The target is a GNAT family acetyltransferase from the Terrabacteria group.

Target sequence: MNNIRLLNQNDLDSYIELMKFGHHNYEWDRYYLENVSIDRLKTILSNHTDYWNIFGAFEDDELVATCTLKQMNYVGKCHKAILENNFVKNNDEIVNRELINHIIQYAKEQNIETLMIAIASNNISAKVFFSSIGFENLAFEKNASKIGNEYFDENWLIYSTTESSD

Starting minibinder sequence: DLKRLERSHKRARSLAIFLKDMVEDIKKQPNEDDRKKALGFIKTAMKETKNFYKIAKKSDVSDKDKKAFKKGFKSFYKYLKESYEQLQ

In silico complex, binder last:
Amino acid sequence: MNNIRLLNQNDLDSYIELMKFGHHNYEWDRYYLENVSIDRLKTILSNHTDYWNIFGAFEDDELVATCTLKQMNYVGKCHKAILENNFVKNNDEIVNRELINHIIQYAKEQNIETLMIAIASNNISAKVFFSSIGFENLAFEKNASKIGNEYFDENWLIYSTTESSD
Amino acid sequence: DLKRLERSHKRARSLAIFLKDMVEDIKKQPNEDDRKKALGFIKTAMKETKNFYKIAKKSDVSDKDKKAFKKGFKSFYKYLKESYEQLQ
Repeated sequence: MNNIRLLNQNDLDSYIELMKFGHHNYEWDRYYLENVSIDRLKTILSNHTDYWNIFGAFEDDELVATCTLKQMNYVGKCHKAILENNFVKNNDEIVNRELINHIIQYAKEQNIETLMIAIASNNISAKVFFSSIGFENLAFEKNASKIGNEYFDENWLIYSTTESSD
Repeated sequence: DLKRLERSHKRARSLAIFLKDMVEDIKKQPNEDDRKKALGFIKTAMKETKNFYKIAKKSDVSDKDKKAFKKGFKSFYKYLKESYEQLQ
């Protein structure tokens, strides 16, 4: 069982290292590292906002997977959150499943009712993974991201924390 | 029981959409790793659909609704099996 917790500012170097080398196996945002502000990361990791939480999974004190939970802090939307920046060392789906399930439980405890994630439309591995956890297809978004002069389509997946399995 | 069956039907519809997208992508760009992942997805979906059928069979909904859900899940299971054989 891996240790899973919120990251803090002491985890900054480990977070950056995971972004550099975690892209190899399970990359949802290929260009995140090139576009991220280190100063903004420091602010987020110091927990100055209740709505932006970066979770990490650790194996023997090494950060091996991360995923960000961004609760929507907008009137009428606070029951919803988006998962972003899911980086996983060596494509370890066991660790990533533990991480995502931990975040789902945290979201339930925070009265977040809806989790959403956008993935590249051609990412079969991600569709299989999130489907296996219980995420469902919500929508297709054409030209959802623009990186350089290139456009990428995305699928939005959705998970309800409040639907009964009975 | 109707709520549970409707939730199962919603899940099955999502699985169908995922499968259709995967099959289309694999046809456009054949890839052995994607094929193996799609095969695993189908096997899991087949197990889930068998469970949905059992839920429908044991449900206390109207006979008309029970028959409709059972038929739908049986038809979807057949589609999953055919898709598995196609990709294998």

All structures and binding effects described here are inferred by computation, and none has been measured.

If you make R11H/M22V in the starting binder, predicted binding to the target drops sharply. Both positions lie in the binder's first helix, where R11 hydrogen-bonds to the backbone of target S131 and M22 rests against target I124, K127 and V128. The shorter replacements may fail to reach these partners, but the mutant cannot be placed reliably on the target, and neither mutation can be blamed alone. The starting design remains the running best.

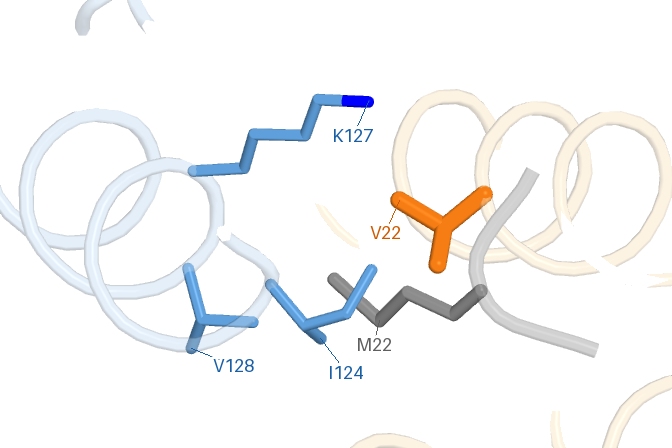
M22V beside target I124, K127 and V128, with the old side chain in gray, the new one in orange and target residues in blue. Here and below, any dashes link polar atoms that lie close in one sampled model; some don't hold up in repeat predictions, and the text doesn't count them.

With S8K/K10R in place, the target is predicted to be engaged far better than by the running best. In the binder's first helix, S8 has no lasting partner, whereas the longer K8 hydrogen-bonds to the backbone of S165 and D166 in the target's C-terminal tail. Binder R10 keeps the salt bridges that lysine makes with target E136 and E163. The added grip on the tail is a plausible reason for the gain, although arginine may contribute too. Both mutations are carried forward.

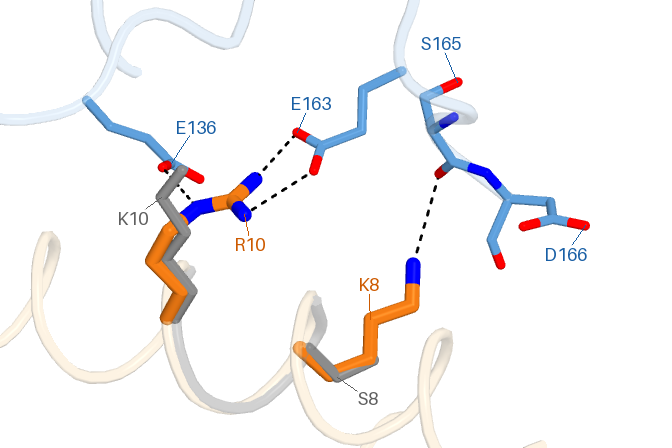
S8K and K10R with target E136, E163, S165 and D166.

With R4N in place, the modelled binder appears to underperform the running best by a wide margin. R4, near the beginning of the first helix, only grazes target D166. Asparagine makes no persistent contact, and the hydrogen bond from binder K8 to the backbone of target S165 also disappears. A long, positive side chain here may help hold the acidic tail where other binder residues can reach it. R4 stays.

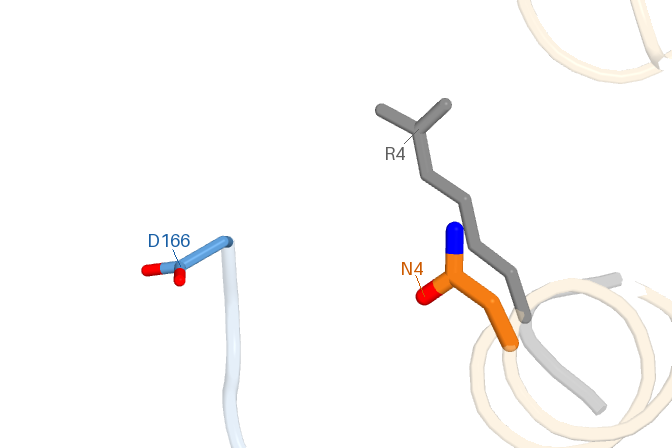
R4N with target D166.

K8Q likely disfavors complex formation, and the predicted loss is large. Glutamine can donate hydrogen bonds, yet it does not reproduce those from lysine to the backbone of target S165 and D166. Farther along the first helix, binder S14 and F18 lose their packing against target E136, and binder I17 loses target N137. Lysine's charge and reach therefore seem to help seat the helix, and K8 is retained.

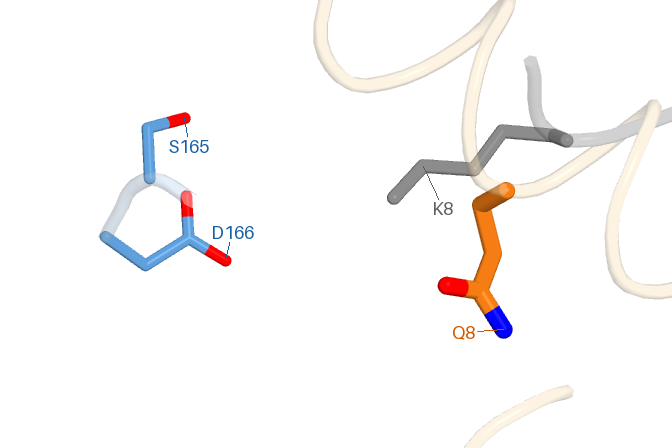
K8Q with target S165 and D166.

In the F18L variant, the binder's predicted hold on the target is stronger. The phenylalanine, midway along the first helix, touches target K127, S131, E136, N137 and L157, while leucine keeps only N137. Nearby, binder D25 comes to rest against target N122, and binder D21 loses a salt bridge to target K127. A smaller footprint need not be a worse one, since removing the bulky ring may let the helix settle more comfortably. F18L joins the running best.

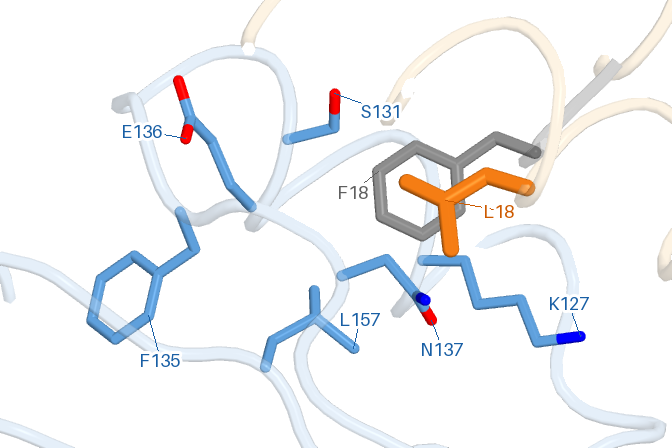
F18L among target K127, S131, F135, E136, N137 and L157.

If you make I17V in this binder, computed binding to the target stays about the same. I17 in the first helix packs against N137 on a target strand, and valine, one carbon smaller, only brushes it. Close packing at this spot appears to contribute little. The running best keeps I17.

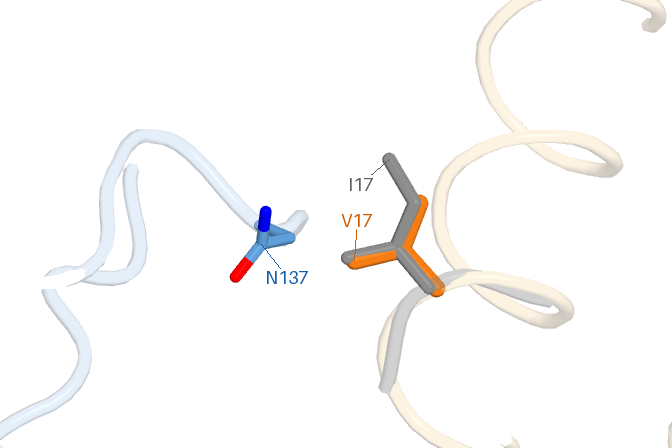
I17V with target N137.

With F41V in place, the target is expected to be engaged far worse than by the running best. Either side chain reaches target V128 from the binder's second helix, but the first helix changes partners. Binder R11 loses its hydrogen bonds to the backbone of target S131 and F135, as does binder K8 with target S165. New salt bridges from binder R7 to target D166 and binder R11 to target E136 do not compensate, nor does packing of binder L18 against target L157. The ring's bulk may set how the whole binder sits, and F41 stays.

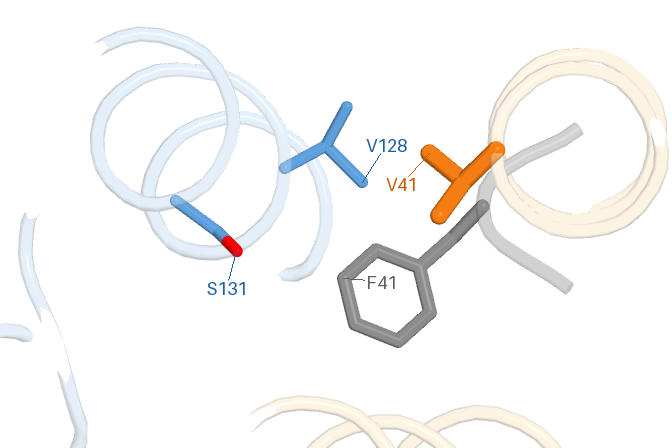
F41V with target V128 and S131.

With E6K in place, the binder appears to match the running best in predicted binding. Neither glutamate nor lysine at this first-helix position keeps up any contact with the target. The indifference to a charge reversal suggests that positive charge helps only where it can reach a partner. The mutation is not kept.

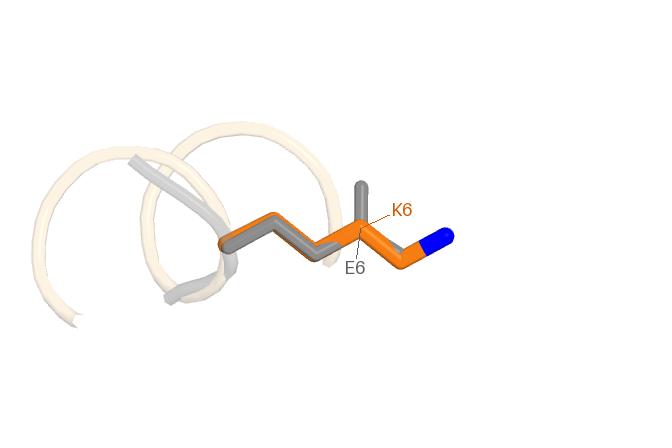
E6K, with no target residue near enough to be drawn.

F41Y is predicted to leave complex formation essentially unaffected. Tyrosine in the second helix lies against target V128 as phenylalanine does, and binder L18 gains contact with target L157. Set beside the valine result, this suggests that the position needs a large side chain, perhaps an aromatic one, and has room for an added hydroxyl. The running best continues with F41.

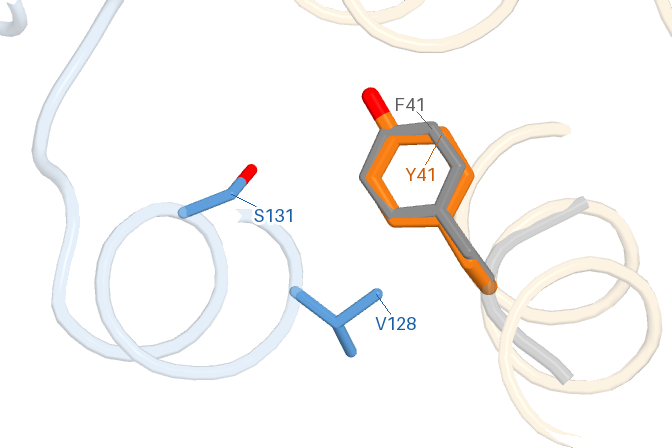
F41Y with target V128 and S131.

In the D25V variant, the binder's computed hold on the target is stronger. Aspartate, late in the first helix, leans on target N122. Valine preserves that contact and adds target I124. The likely benefit is that a nonpolar side chain now covers a hydrophobic residue, replacing a carboxylate that is costly to shield from water. D25V is carried forward.

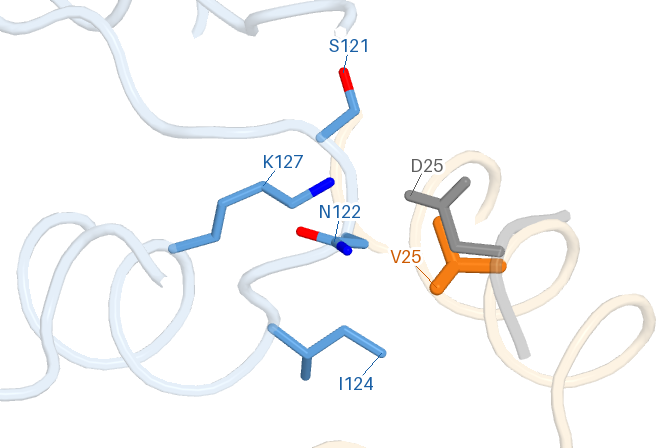
D25V near target S121, N122, I124 and K127.

If you make R4K in this binder, predicted binding stays put. In the running best, this first-helix arginine both packs against target D166 and forms a salt bridge with it. Lysine retains only the packing, while binder M22 picks up target K127. Together with the asparagine result, this points to length and positive charge mattering more than the particular salt bridge. R4 is retained.

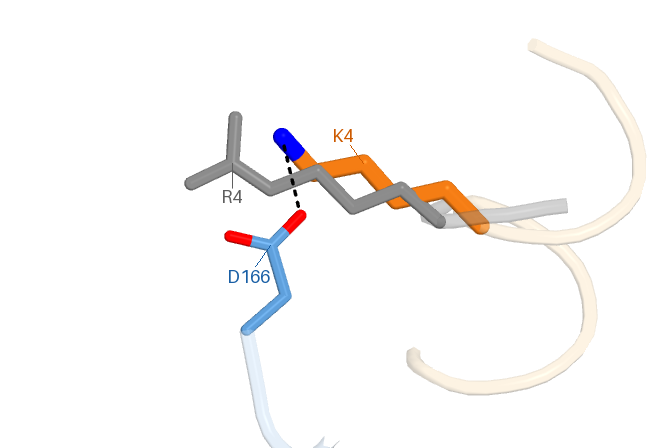
R4K with target D166.

With I26L in place, the target is modelled as engaged about as well as by the running best. Both isomers lie against target I124 from the far end of the binder's first helix. This hydrophobic contact seems insensitive to where the side chain branches, and I26 stays.

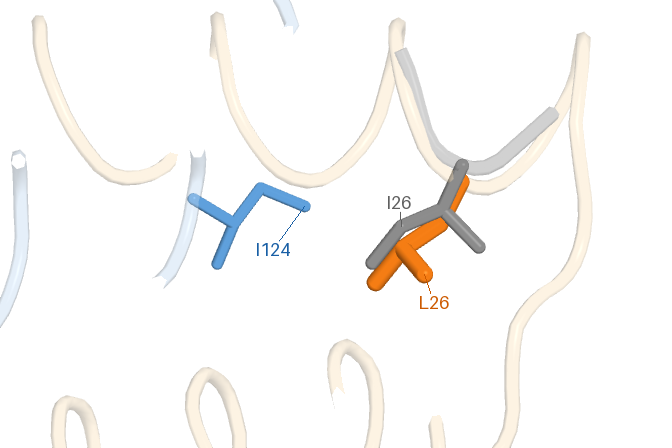
I26L with target I124.

With D34I in place, the binder is predicted to underperform the running best. Aspartate in the second helix already touches target I124, and isoleucine does the same without gaining a partner. The contacts do not explain the loss, but the result shows that a hydrophobic neighbor is no guarantee that a nonpolar replacement will help. D34 is kept.

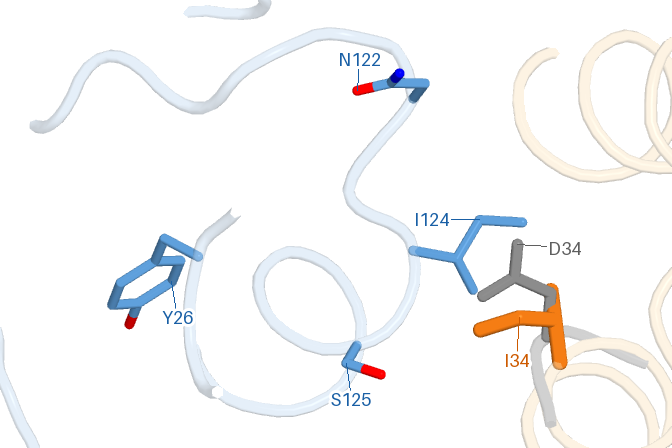
D34I near target Y26, N122, I124 and S125.

M22F likely disfavors complex formation, according to the prediction. Methionine in the first helix sits against I124 and V128 on a target helix, and phenylalanine extends this to target K127. Binder K8 gains a salt bridge to target D166 and binder K37 meets target S125, but binder D21 loses its hydrogen bond to target N155. A rigid ring may fit this surface less well than a flexible chain, so the added contacts can mislead. M22 stays.

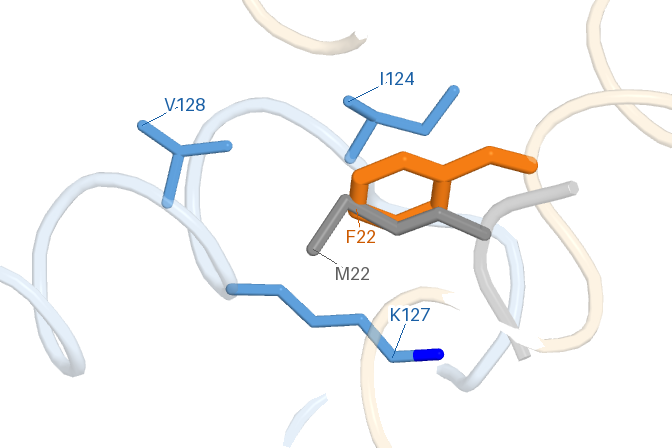
M22F with target I124, K127 and V128.

In the L18I variant, the binder's expected hold on the target is about unchanged. Leucine in the first helix packs against target N137, whereas isoleucine makes only glancing contact with target K127, S131, N137 and L157. Either medium-sized aliphatic residue seems to suit a site where phenylalanine does less well. The running best keeps L18.

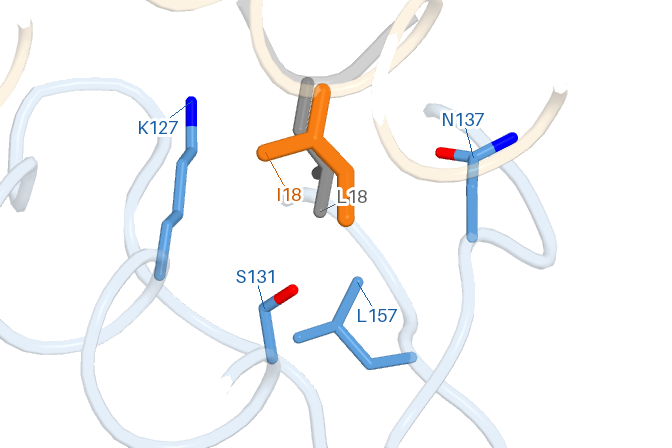
L18I among target K127, S131, N137 and L157.

If you make M22W in this binder, predicted binding goes down. Tryptophan spreads from the first helix over target K127 and S131 as well as methionine's partners, I124 and V128. Binder K37 gains packing and a hydrogen bond with target S125, binder D21 trades its hydrogen bond to target N155 for a salt bridge with target K127, and binder V25 loses target N122. As with phenylalanine, the bulk may displace neighboring side chains. M22 is again retained.

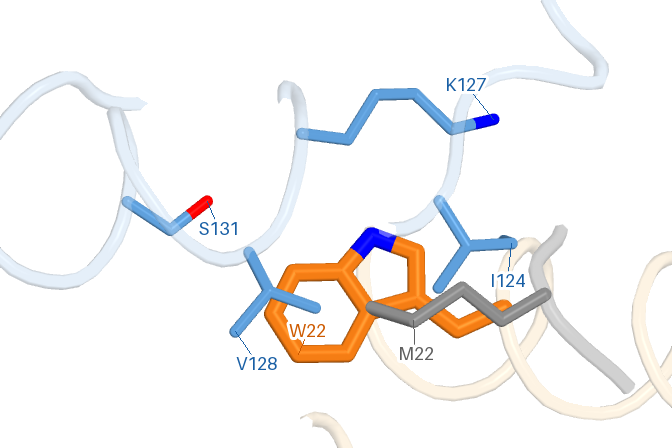
M22W with target I124, K127, V128 and S131.

With D21M/F41Y in place, the target is predicted to be engaged about as well as by the running best. In the binder's first helix, methionine replaces the hydrogen bond to target N155 with light contact against target K127, N137 and N155. In the second, tyrosine stays against target V128, and binder L18 again reaches target L157. Since F41Y alone is neutral in an earlier design, D21M is probably close to neutral too. Neither is adopted.

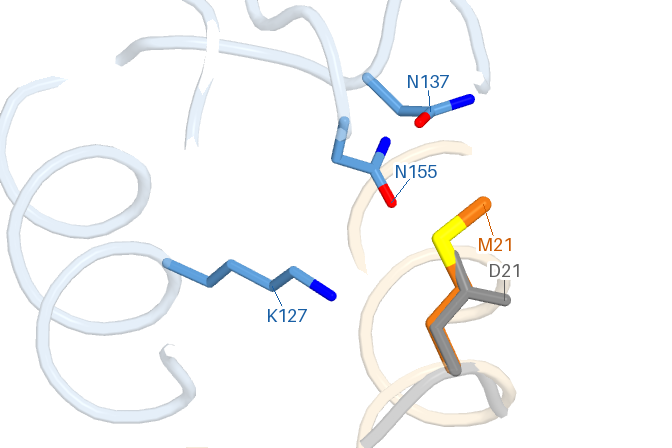
D21M with target K127, N137 and N155.

With D21T in place, the modelled binder appears to match the running best. Threonine at this first-helix position hydrogen-bonds to target K127 in place of target N155, and binder M22 also comes against K127. As the methionine design suggests, neither the negative charge nor the bond to N155 seems essential. D21 stays.

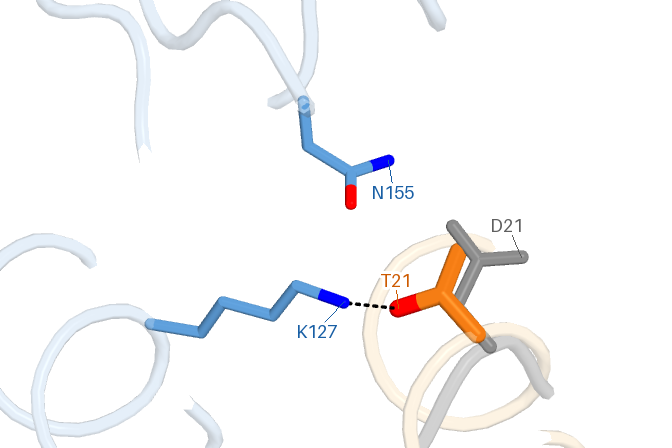
D21T with target K127 and N155.

The best design overall carries S8K/K10R/F18L/D25V. It is predicted to bind far better than the starting design, and its interface is modelled with confidence.

Final sequence: DLKRLERKHRRARSLAILLKDMVEVIKKQPNEDDRKKALGFIKTAMKETKNFYKIAKKSDVSDKDKKAFKKGFKSFYKYLKESYEQLQ

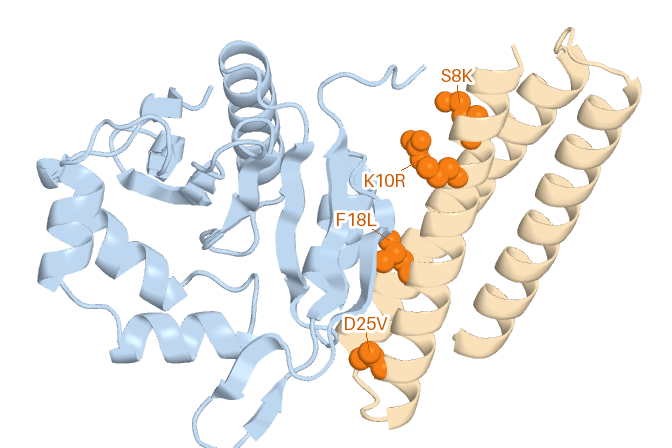
The whole final complex, with the target in pale blue, the binder in pale orange and the side chains that differ from the start as orange spheres.

Against this target, the predictions favor long, positive side chains early in the binder's first helix, facing the target's acidic tail and E136. Binder R4 pairs with target D166, and lysine serves as well at that position. Binder R10 forms salt bridges with target E136 and E163, while binder R7 hydrogen-bonds to the target backbone at S164 and binder R11 does so at S131 and F135. Lysine is strongly favored over glutamine at binder position 8, although its tail contacts do not persist in the final model.

Farther along, the predictions favor nonpolar side chains of the appropriate size. Leucine or isoleucine suits binder position 18, beside target N137. Around target I124 and V128, the favored binder residues are methionine at 22, valine at 25, isoleucine or leucine at 26, and phenylalanine or tyrosine at 41. Binder positions 6, 17 and 21 tolerate the replacements tried. For predicted binding, the binder residues to avoid are neutral amides at 4 and 8, phenylalanine at 18, phenylalanine or tryptophan at 22, isoleucine in place of D34, and a side chain as small as valine at 41.